An arginine on a target helix stands out at this site, flanked by aromatic rings and glutamates from the starting antibody Fv. The target is an LpdD-like chaperone-like domain-containing protein from Paenibacillaceae. All structures and outcomes here come from prediction, and no affinity is measured.

Target: MSSQKIDSKWSEAIRIRSIRMGVDVAFIVTGGKAHIGAAATAYWSEDGNVRVNALSLPGHREEELAAELATMASRSLRRTVAVVAGLHFEQPTKQDIEAIVAEARNKMKQVLNGESGTTE

Starting design: VH: QVQLQQSGPELVKPGASVKISCKASGYTFTKYRMNWVKQRPGQGLEWIGRINPSNGRTNYSEKFKGKATLTADKSSSTAYMHLSSLTSVDSAVYFCARGDSSGTVLSPFAYWGQGTSVTVSS VL: DILLTQSPAILSVSPGERVSLSCRASQSILEFLHWYQQRTNGSPRPLIKYASESISGIPSRFSGSGSGTDFTLNINSVESEDIADYFCQQVFGLWRTFGAGTKLELK

This is the structural model for those sequences.
Amino acid sequence: MSSQKIDSKWSEAIRIRSIRMGVDVAFIVTGGKAHIGAAATAYWSEDGNVRVNALSLPGHREEELAAELATMASRSLRRTVAVVAGLHFEQPTKQDIEAIVAEARNKMKQVLNGESGTTE
Amino acid sequence: QVQLQQSGPELVKPGASVKISCKASGYTFTKYRMNWVKQRPGQGLEWIGRINPSNGRTNYSEKFKGKATLTADKSSSTAYMHLSSLTSVDSAVYFCARGDSSGTVLSPFAYWGQGTSVTVSS
Amino acid sequence: DILLTQSPAILSVSPGERVSLSCRASQSILEFLHWYQQRTNGSPRPLIKYASESISGIPSRFSGSGSGTDFTLNINSVESEDIADYFCQQVFGLWRTFGAGTKLELK
Repeated sequence: MSSQKIDSKWSEAIRIRSIRMGVDVAFIVTGGKAHIGAAATAYWSEDGNVRVNALSLPGHREEELAAELATMASRSLRRTVAVVAGLHFEQPTKQDIEAIVAEARNKMKQVLNGESGTTE
Repeated sequence: QVQLQQSGPELVKPGASVKISCKASGYTFTKYRMNWVKQRPGQGLEWIGRINPSNGRTNYSEKFKGKATLTADKSSSTAYMHLSSLTSVDSAVYFCARGDSSGTVLSPFAYWGQGTSVTVSS
Repeated sequence: DILLTQSPAILSVSPGERVSLSCRASQSILEFLHWYQQRTNGSPRPLIKYASESISGIPSRFSGSGSGTDFTLNINSVESEDIADYFCQQVFGLWRTFGAGTKLELK
């Protein structure tokens, strides 16, 4: 599989910043005219499963992405993770939306592999 | 108990379409995405796509965009897959499958229907 | 799409042997890979989730390892009921993909 290169437009437009909360971490995922659209929390329950709760604000569709990123990060880091997502781009095509989601996932993969993201 | 009961075998001619049903029971239908998977004889599994029954949103594998259309009926707890413009490569067994977790689409497919055989006669 | 390459395509074994089935991803998928078993005329069932996690009701002779791009399913001591097709599935990308499978057969 060739890496489906994301146009530099999406790669530069989507950012993930991390905020430590003790041993746990929150990630702020932004793109475009960013404002909060969804949030998710993923955690390891006593039975050894990662559980996730997510919600979106009215008119926003980022809930599934937030839940997926939180789950990915919680499993990888073995910690409680919160994700706050705000992705707002003008009139995206269906293909644009798919590329934006793919870029967000790839950026989380980079952060989790120890590649530098924005730390605060 | 979670059960996924699919409609029966289909024998159709090239160019026709079919609609396969997957009736769910034993869980809250709208809380889990429903996945669809194709398996040709002697070949592996191909993910077709999924639908979120609560809002009708779909995600399709690129290969199946334009071939498959997924819908769900909340009142009957039934997911449907419509396959159009059938040719011999569409002859396969088709499964519906549900993940083991409602909160994420990253979980394995824990529950599968029995499969629906579609045969496109040449 | 993220491609999964399974090898070998066919593996012939005797009961009691330890076997390893390989799945390689075309790009890193972290731990987001599941293994499935499909017996003849049956529906698939999951064996191992998230590369290495056990699933309740699955015999302990099944185990998984790996992360990133290289993954292995191990069967500690093959039993006759383990004769089946085995598939890996990635769940990292937007689209799900399965490997082409490894057919486990009896010598």

That arginine is R75. Numbering runs sequentially along each chain. Binder residues are marked VH or VL, and unmarked residues are the target's.

## Variant 1: VL L94I

With VL L94I, the binder is predicted to outperform the starting design. In CDR-L3, the leucine rests against helical E98, V101 and A102. Isoleucine keeps these contacts and adds R105, so its earlier branching may fit the surface better. This becomes the working design.

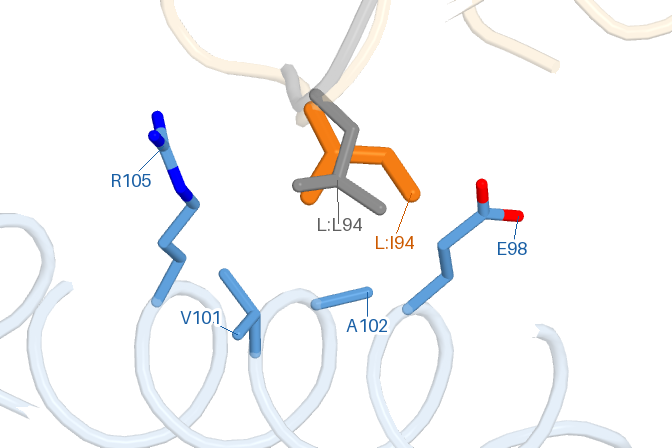
VL L94I beside E98, V101, A102 and R105, with the old side chain gray, the new one orange and target residues blue. In every panel, a dashed line is a polar contact in that particular model; some don't hold up in repeat predictions, and the text doesn't count them.

## Variant 2: VH R50M/G103Y, VL F32W

Swapping in VH R50M/G103Y and VL F32W leaves a much weaker predicted binder. Methionine gives up a CDR-H2 salt bridge to E64. Larger rings replace a CDR-H3 glycine grazing V52 and A67, and a CDR-L1 phenylalanine lying against M72 and R75. No reliable complex emerges, so lost charge and crowding both remain possible causes.

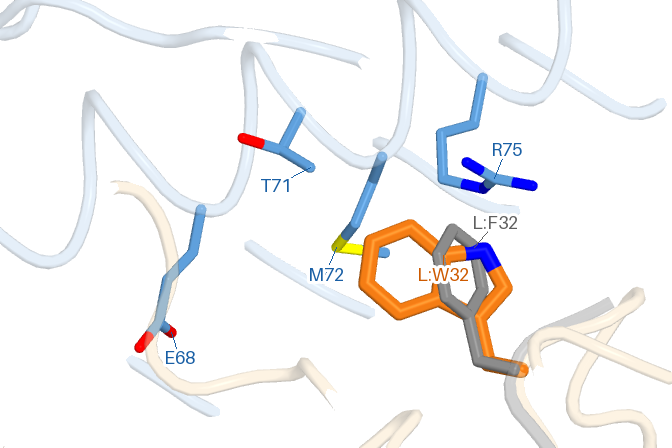
VL F32W overlaid on the earlier pose, with E68, T71, M72 and R75.

## Variant 3: VL F92H

Binding-wise, VL F92H is severely impaired in the prediction. The CDR-L3 phenylalanine lies against M72, R105 and K109, bridging two helices. With histidine, the binder finds no dependable placement. A smaller, polar ring probably suits the methionine and the long aliphatic stems of the basic residues poorly.

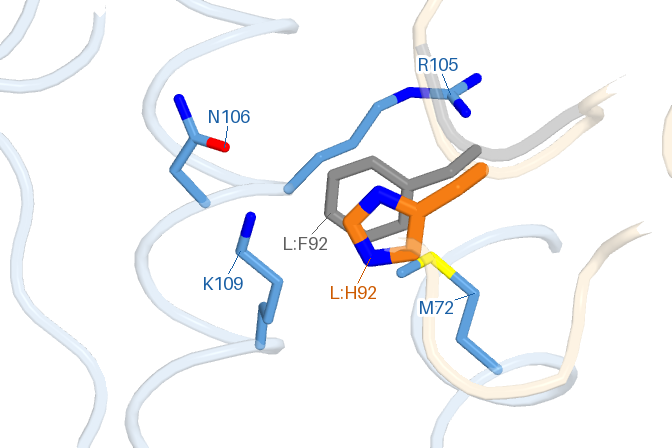
VL F92H overlaid on the earlier pose, with M72, R105, N106 and K109.

## Variant 4: VH R57Y

Adding VH R57Y should make binding far weaker. The CDR-H2 arginine touches R61, on a target loop, despite their like charges. Tyrosine would remove that repulsion, yet the variant has no convincing pose. The contacts do not explain the loss.

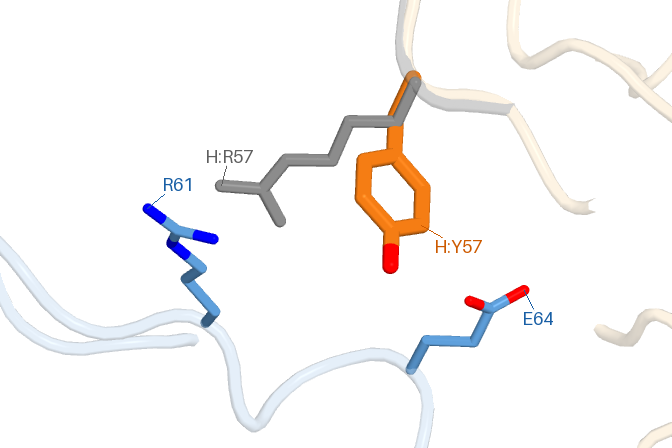
VH R57Y overlaid on the earlier pose, with R61 and E64.

## Variant 5: VH T104V/V105T, VL W95R

The computed affinity of VH T104V/V105T with VL W95R is lower than the working design's. In CDR-H3, VH 104 trades glancing contacts with V52, E68 and T71 for equally faint ones with V50 and T71, while VH 105 stays against E68. In CDR-L3, arginine turns a marginal E98 contact into a salt bridge, and VL R96 gains one with E68. VL I94 loses A102, however, so the new charge pairs may come at a cost in fit.

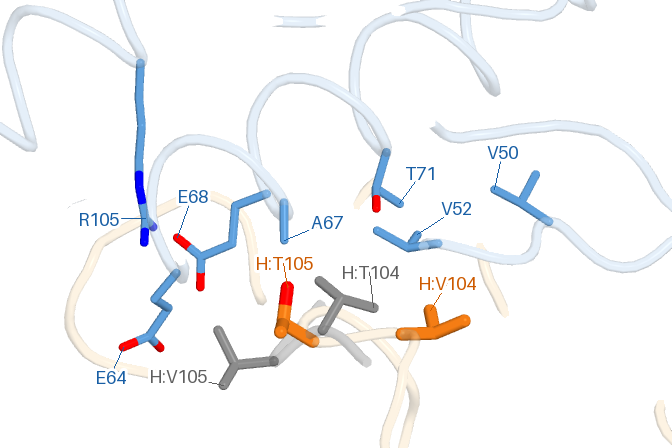
VH T104V/V105T with V50, V52, E64, A67, E68, T71 and R105.

## Variant 6: VH L106H, VL Y50R/G93A

VH L106H with VL Y50R/G93A will presumably bind far more weakly than the working design. Histidine replaces a CDR-H3 leucine that covers T71 and M72. Arginine replaces the CDR-L2 tyrosine against R75, inviting repulsion, and alanine adds a methyl to CDR-L3 near R105. The pose becomes uncertain, and the effects cannot be separated.

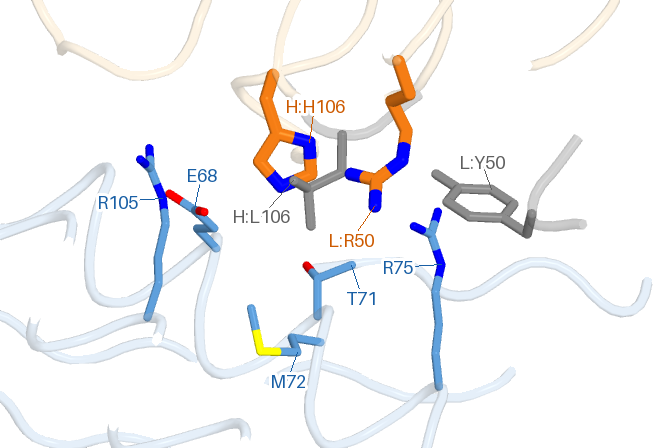
VH L106H and VL Y50R with E68, T71, M72, R75 and R105.

## Variant 7: VH R57Y/D100S/G103L

If VH R57Y/D100S/G103L goes ahead, the working design is expected to remain much the better binder. In CDR-H3, VH D100 has no lasting target contact, and leucine adds bulk where glycine skims V52 and A67. No trustworthy complex forms. VH R57Y gives a similar result alone, so this says little about the other replacements.

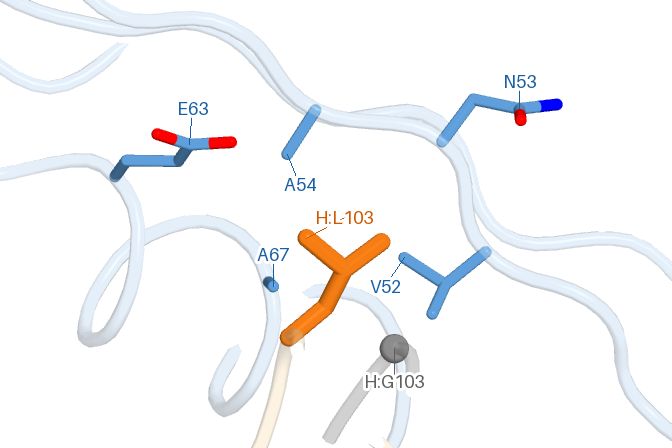
VH G103L with V52, N53, A54, E63 and A67.

## Variant 8: VH R33K/R57Y/V105T

Swapping in VH R33K/R57Y/V105T yields a stronger predicted binder. Lysine preserves the CDR-H1 salt bridge to E64. Tyrosine ends the like-charge contact with R61 and makes no steady contact itself. VH T105 hydrogen-bonds to E68, including through backbone, where valine only packs, and VH T104 settles against T71.

A hydroxyl plausibly suits the glutamate, but VH V105T lacks these bonds in variant 5, and VH R57Y does badly alone. The gain seems to depend on the combination, which becomes the working design.

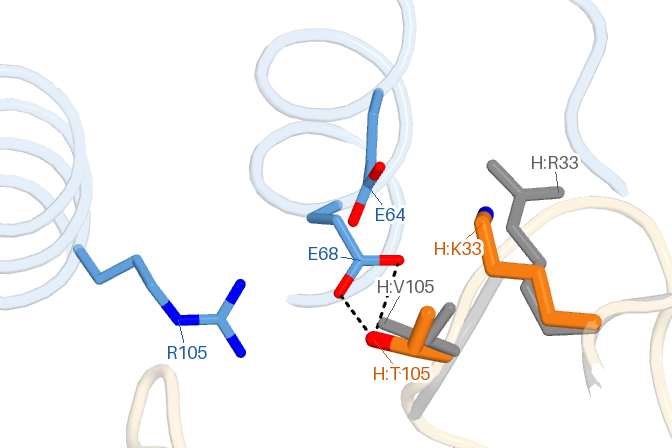
VH V105T and VH R33K with E64, E68 and R105.

## Variant 9: VH G103I/T104V/S107T

Predicted binding is improved with VH G103I/T104V/S107T, all in CDR-H3. Isoleucine sits against V52, on a target strand, which glycine only brushes. VH 104 shifts from E68 and T71 to A67 and E68, while VH 107 still has no steady contact. VH T58 also gains a hydrogen bond to K94. Better coverage of the nonpolar V52 and A67 is a likely contributor, though no replacement is isolated. All three enter the working design.

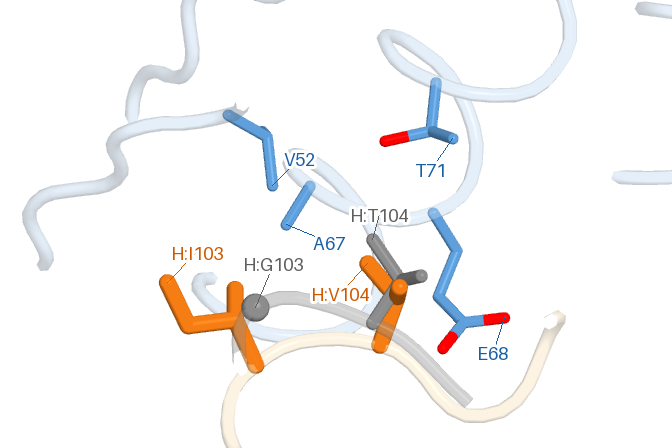
VH T104V and VH G103I with V52, A67, E68 and T71.

## Variant 10: VL F32I/E53K/F92L

Adding VL F32I/E53K/F92L should weaken binding greatly. It removes the ring against M72 and R75, and the ring spanning M72, R105, N106 and K109. In CDR-L2, lysine turns a salt-bridge partner of R75 into a like charge. The model cannot settle on a pose, perhaps because packing and charge complementarity suffer together.

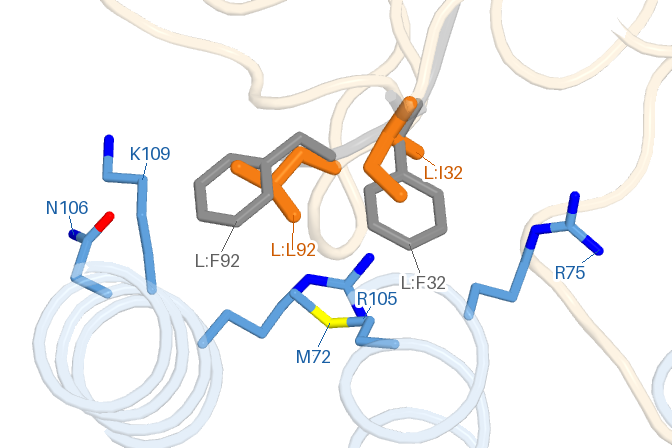
VL F92L and VL F32I overlaid on the earlier pose, with M72, R75, R105, N106 and K109.

## Variant 11: VH L106T, VL L30Q/V91E

The modelled affinity of VH L106T with VL L30Q/V91E is far below the working design's. Polar side chains replace the leucine on E68, T71 and M72, and the CDR-L1 leucine on K109. Glutamate replaces a CDR-L3 valine whose backbone bonds to R105. No credible pose remains, and lost nonpolar packing may be why.

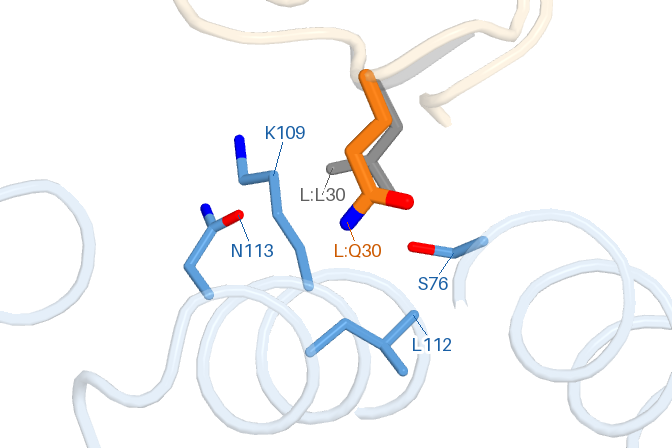
VL L30Q overlaid on the earlier pose, with S76, K109, L112 and N113.

## Variant 12: VH V104I, VL E31Y/F92L

VH V104I with VL E31Y/F92L will presumably bind much more weakly. VH I104 keeps A67 and E68 and adds T71. In CDR-L1, tyrosine forfeits the packing and salt bridge with R75, and only grazes S76. VL L92 retains M72, K109 and the backbone bond to R105, but no longer packs against R105 or N106. The VL losses probably outweigh the added VH contact.

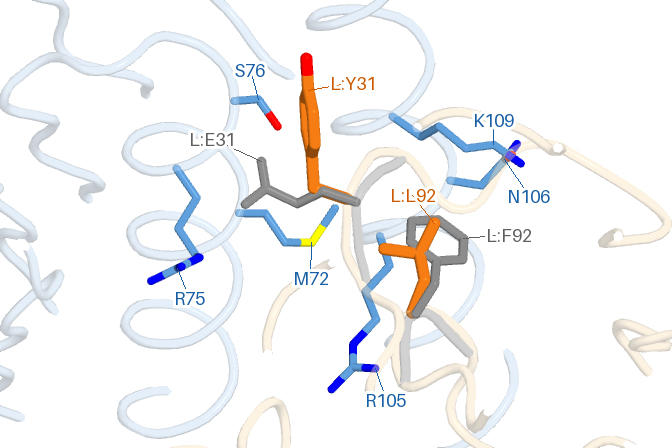
VL F92L and VL E31Y with M72, R75, S76, R105, N106 and K109.

## Variant 13: VL Q27Y/F32L/F92Y

If VL Q27Y/F32L/F92Y goes ahead, the working design stays far ahead in predicted binding. The replacements remove a CDR-L1 glutamine hydrogen-bonded to K109, take the ring away from M72 and R75, and add a hydroxyl to the ring between the helices. The complex is too uncertain to show which matters most.

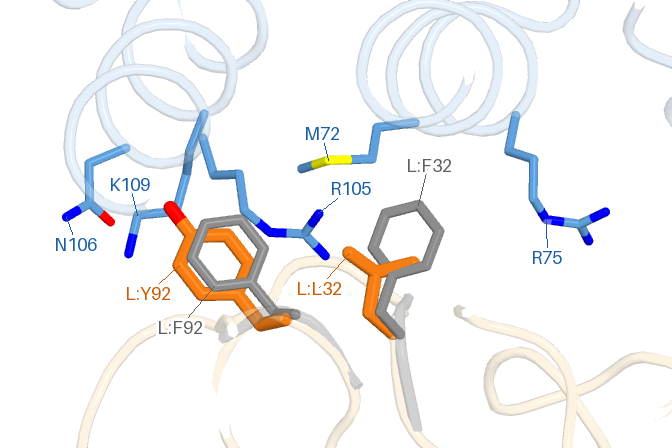
VL F92Y and VL F32L overlaid on the earlier pose, with M72, R75, R105, N106 and K109.

## Variant 14: VL S28A/L30P/K49Y

Swapping in VL S28A/L30P/K49Y leaves a far weaker modelled binder. VL S28 bonds to K109 through backbone, VL L30 leans on the same lysine, and framework VL K49 hardly reaches N49. No reliable pose results. Proline may distort CDR-L1 as well as remove packing, although it is not tested alone.

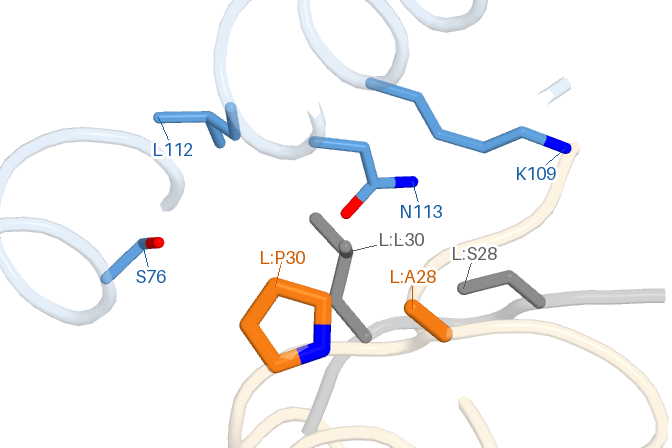
VL L30P and VL S28A with S76, K109, L112 and N113.

## Variant 15: VH N55D/G99S, VL W95P

Computed binding is heavily impaired with VH N55D/G99S and VL W95P. Faint contacts vanish between CDR-H2 and R61, and between VL 95 and E98. VH 99, in CDR-H3, has no steady contact either way. Elsewhere, VH I103 leaves V52 and VL I94 leaves E98 and V101, suggesting that the replacements disturb the loops presenting these side chains.

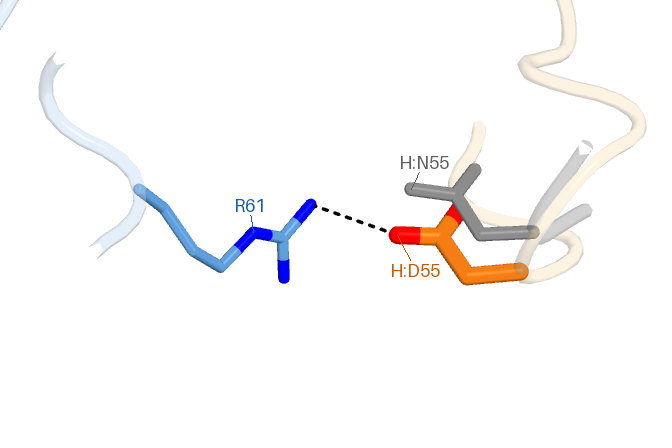
VH N55D with R61.

## What the target wants

The best design is variant 9, carrying VH R33K/R57Y/G103I/T104V/V105T/S107T and VL L94I. It has a confidently modelled interface and is predicted to bind far better than the start.

Final design: VH: QVQLQQSGPELVKPGASVKISCKASGYTFTKYKMNWVKQRPGQGLEWIGRINPSNGYTNYSEKFKGKATLTADKSSSTAYMHLSSLTSVDSAVYFCARGDSSIVTLTPFAYWGQGTSVTVSS VL: DILLTQSPAILSVSPGERVSLSCRASQSILEFLHWYQQRTNGSPRPLIKYASESISGIPSRFSGSGSGTDFTLNINSVESEDIADYFCQQVFGIWRTFGAGTKLELK

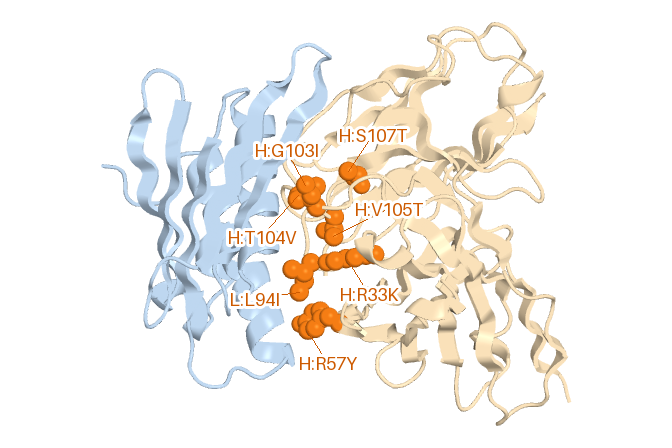
The final complex, with the target pale blue, the binder pale orange and side chains that differ from the start as orange spheres.

The predictions favor phenylalanine at VL 92, between M72 and the R105–K109 helix. Around R75, they favor rings at VL 32 and 50 and glutamates at VL 31 and 53. VL Q27, S28 and L30 hold K109, and isoleucine at VL 94 covers V101 and A102.

In VH, they favor nonpolar side chains at 103, 104 and 106 over V52, A67, T71 and M72, and threonine at 105 for E68. Positive charges at VH 33 and 65 pair with E64 and E98.

They disfavor histidine at VL 92 and VH R57Y on its own. On evidence from combined replacements only, they also disfavor positive charge beside R75, polar substitutes for the packing leucines, and proline at VL 30 or 95.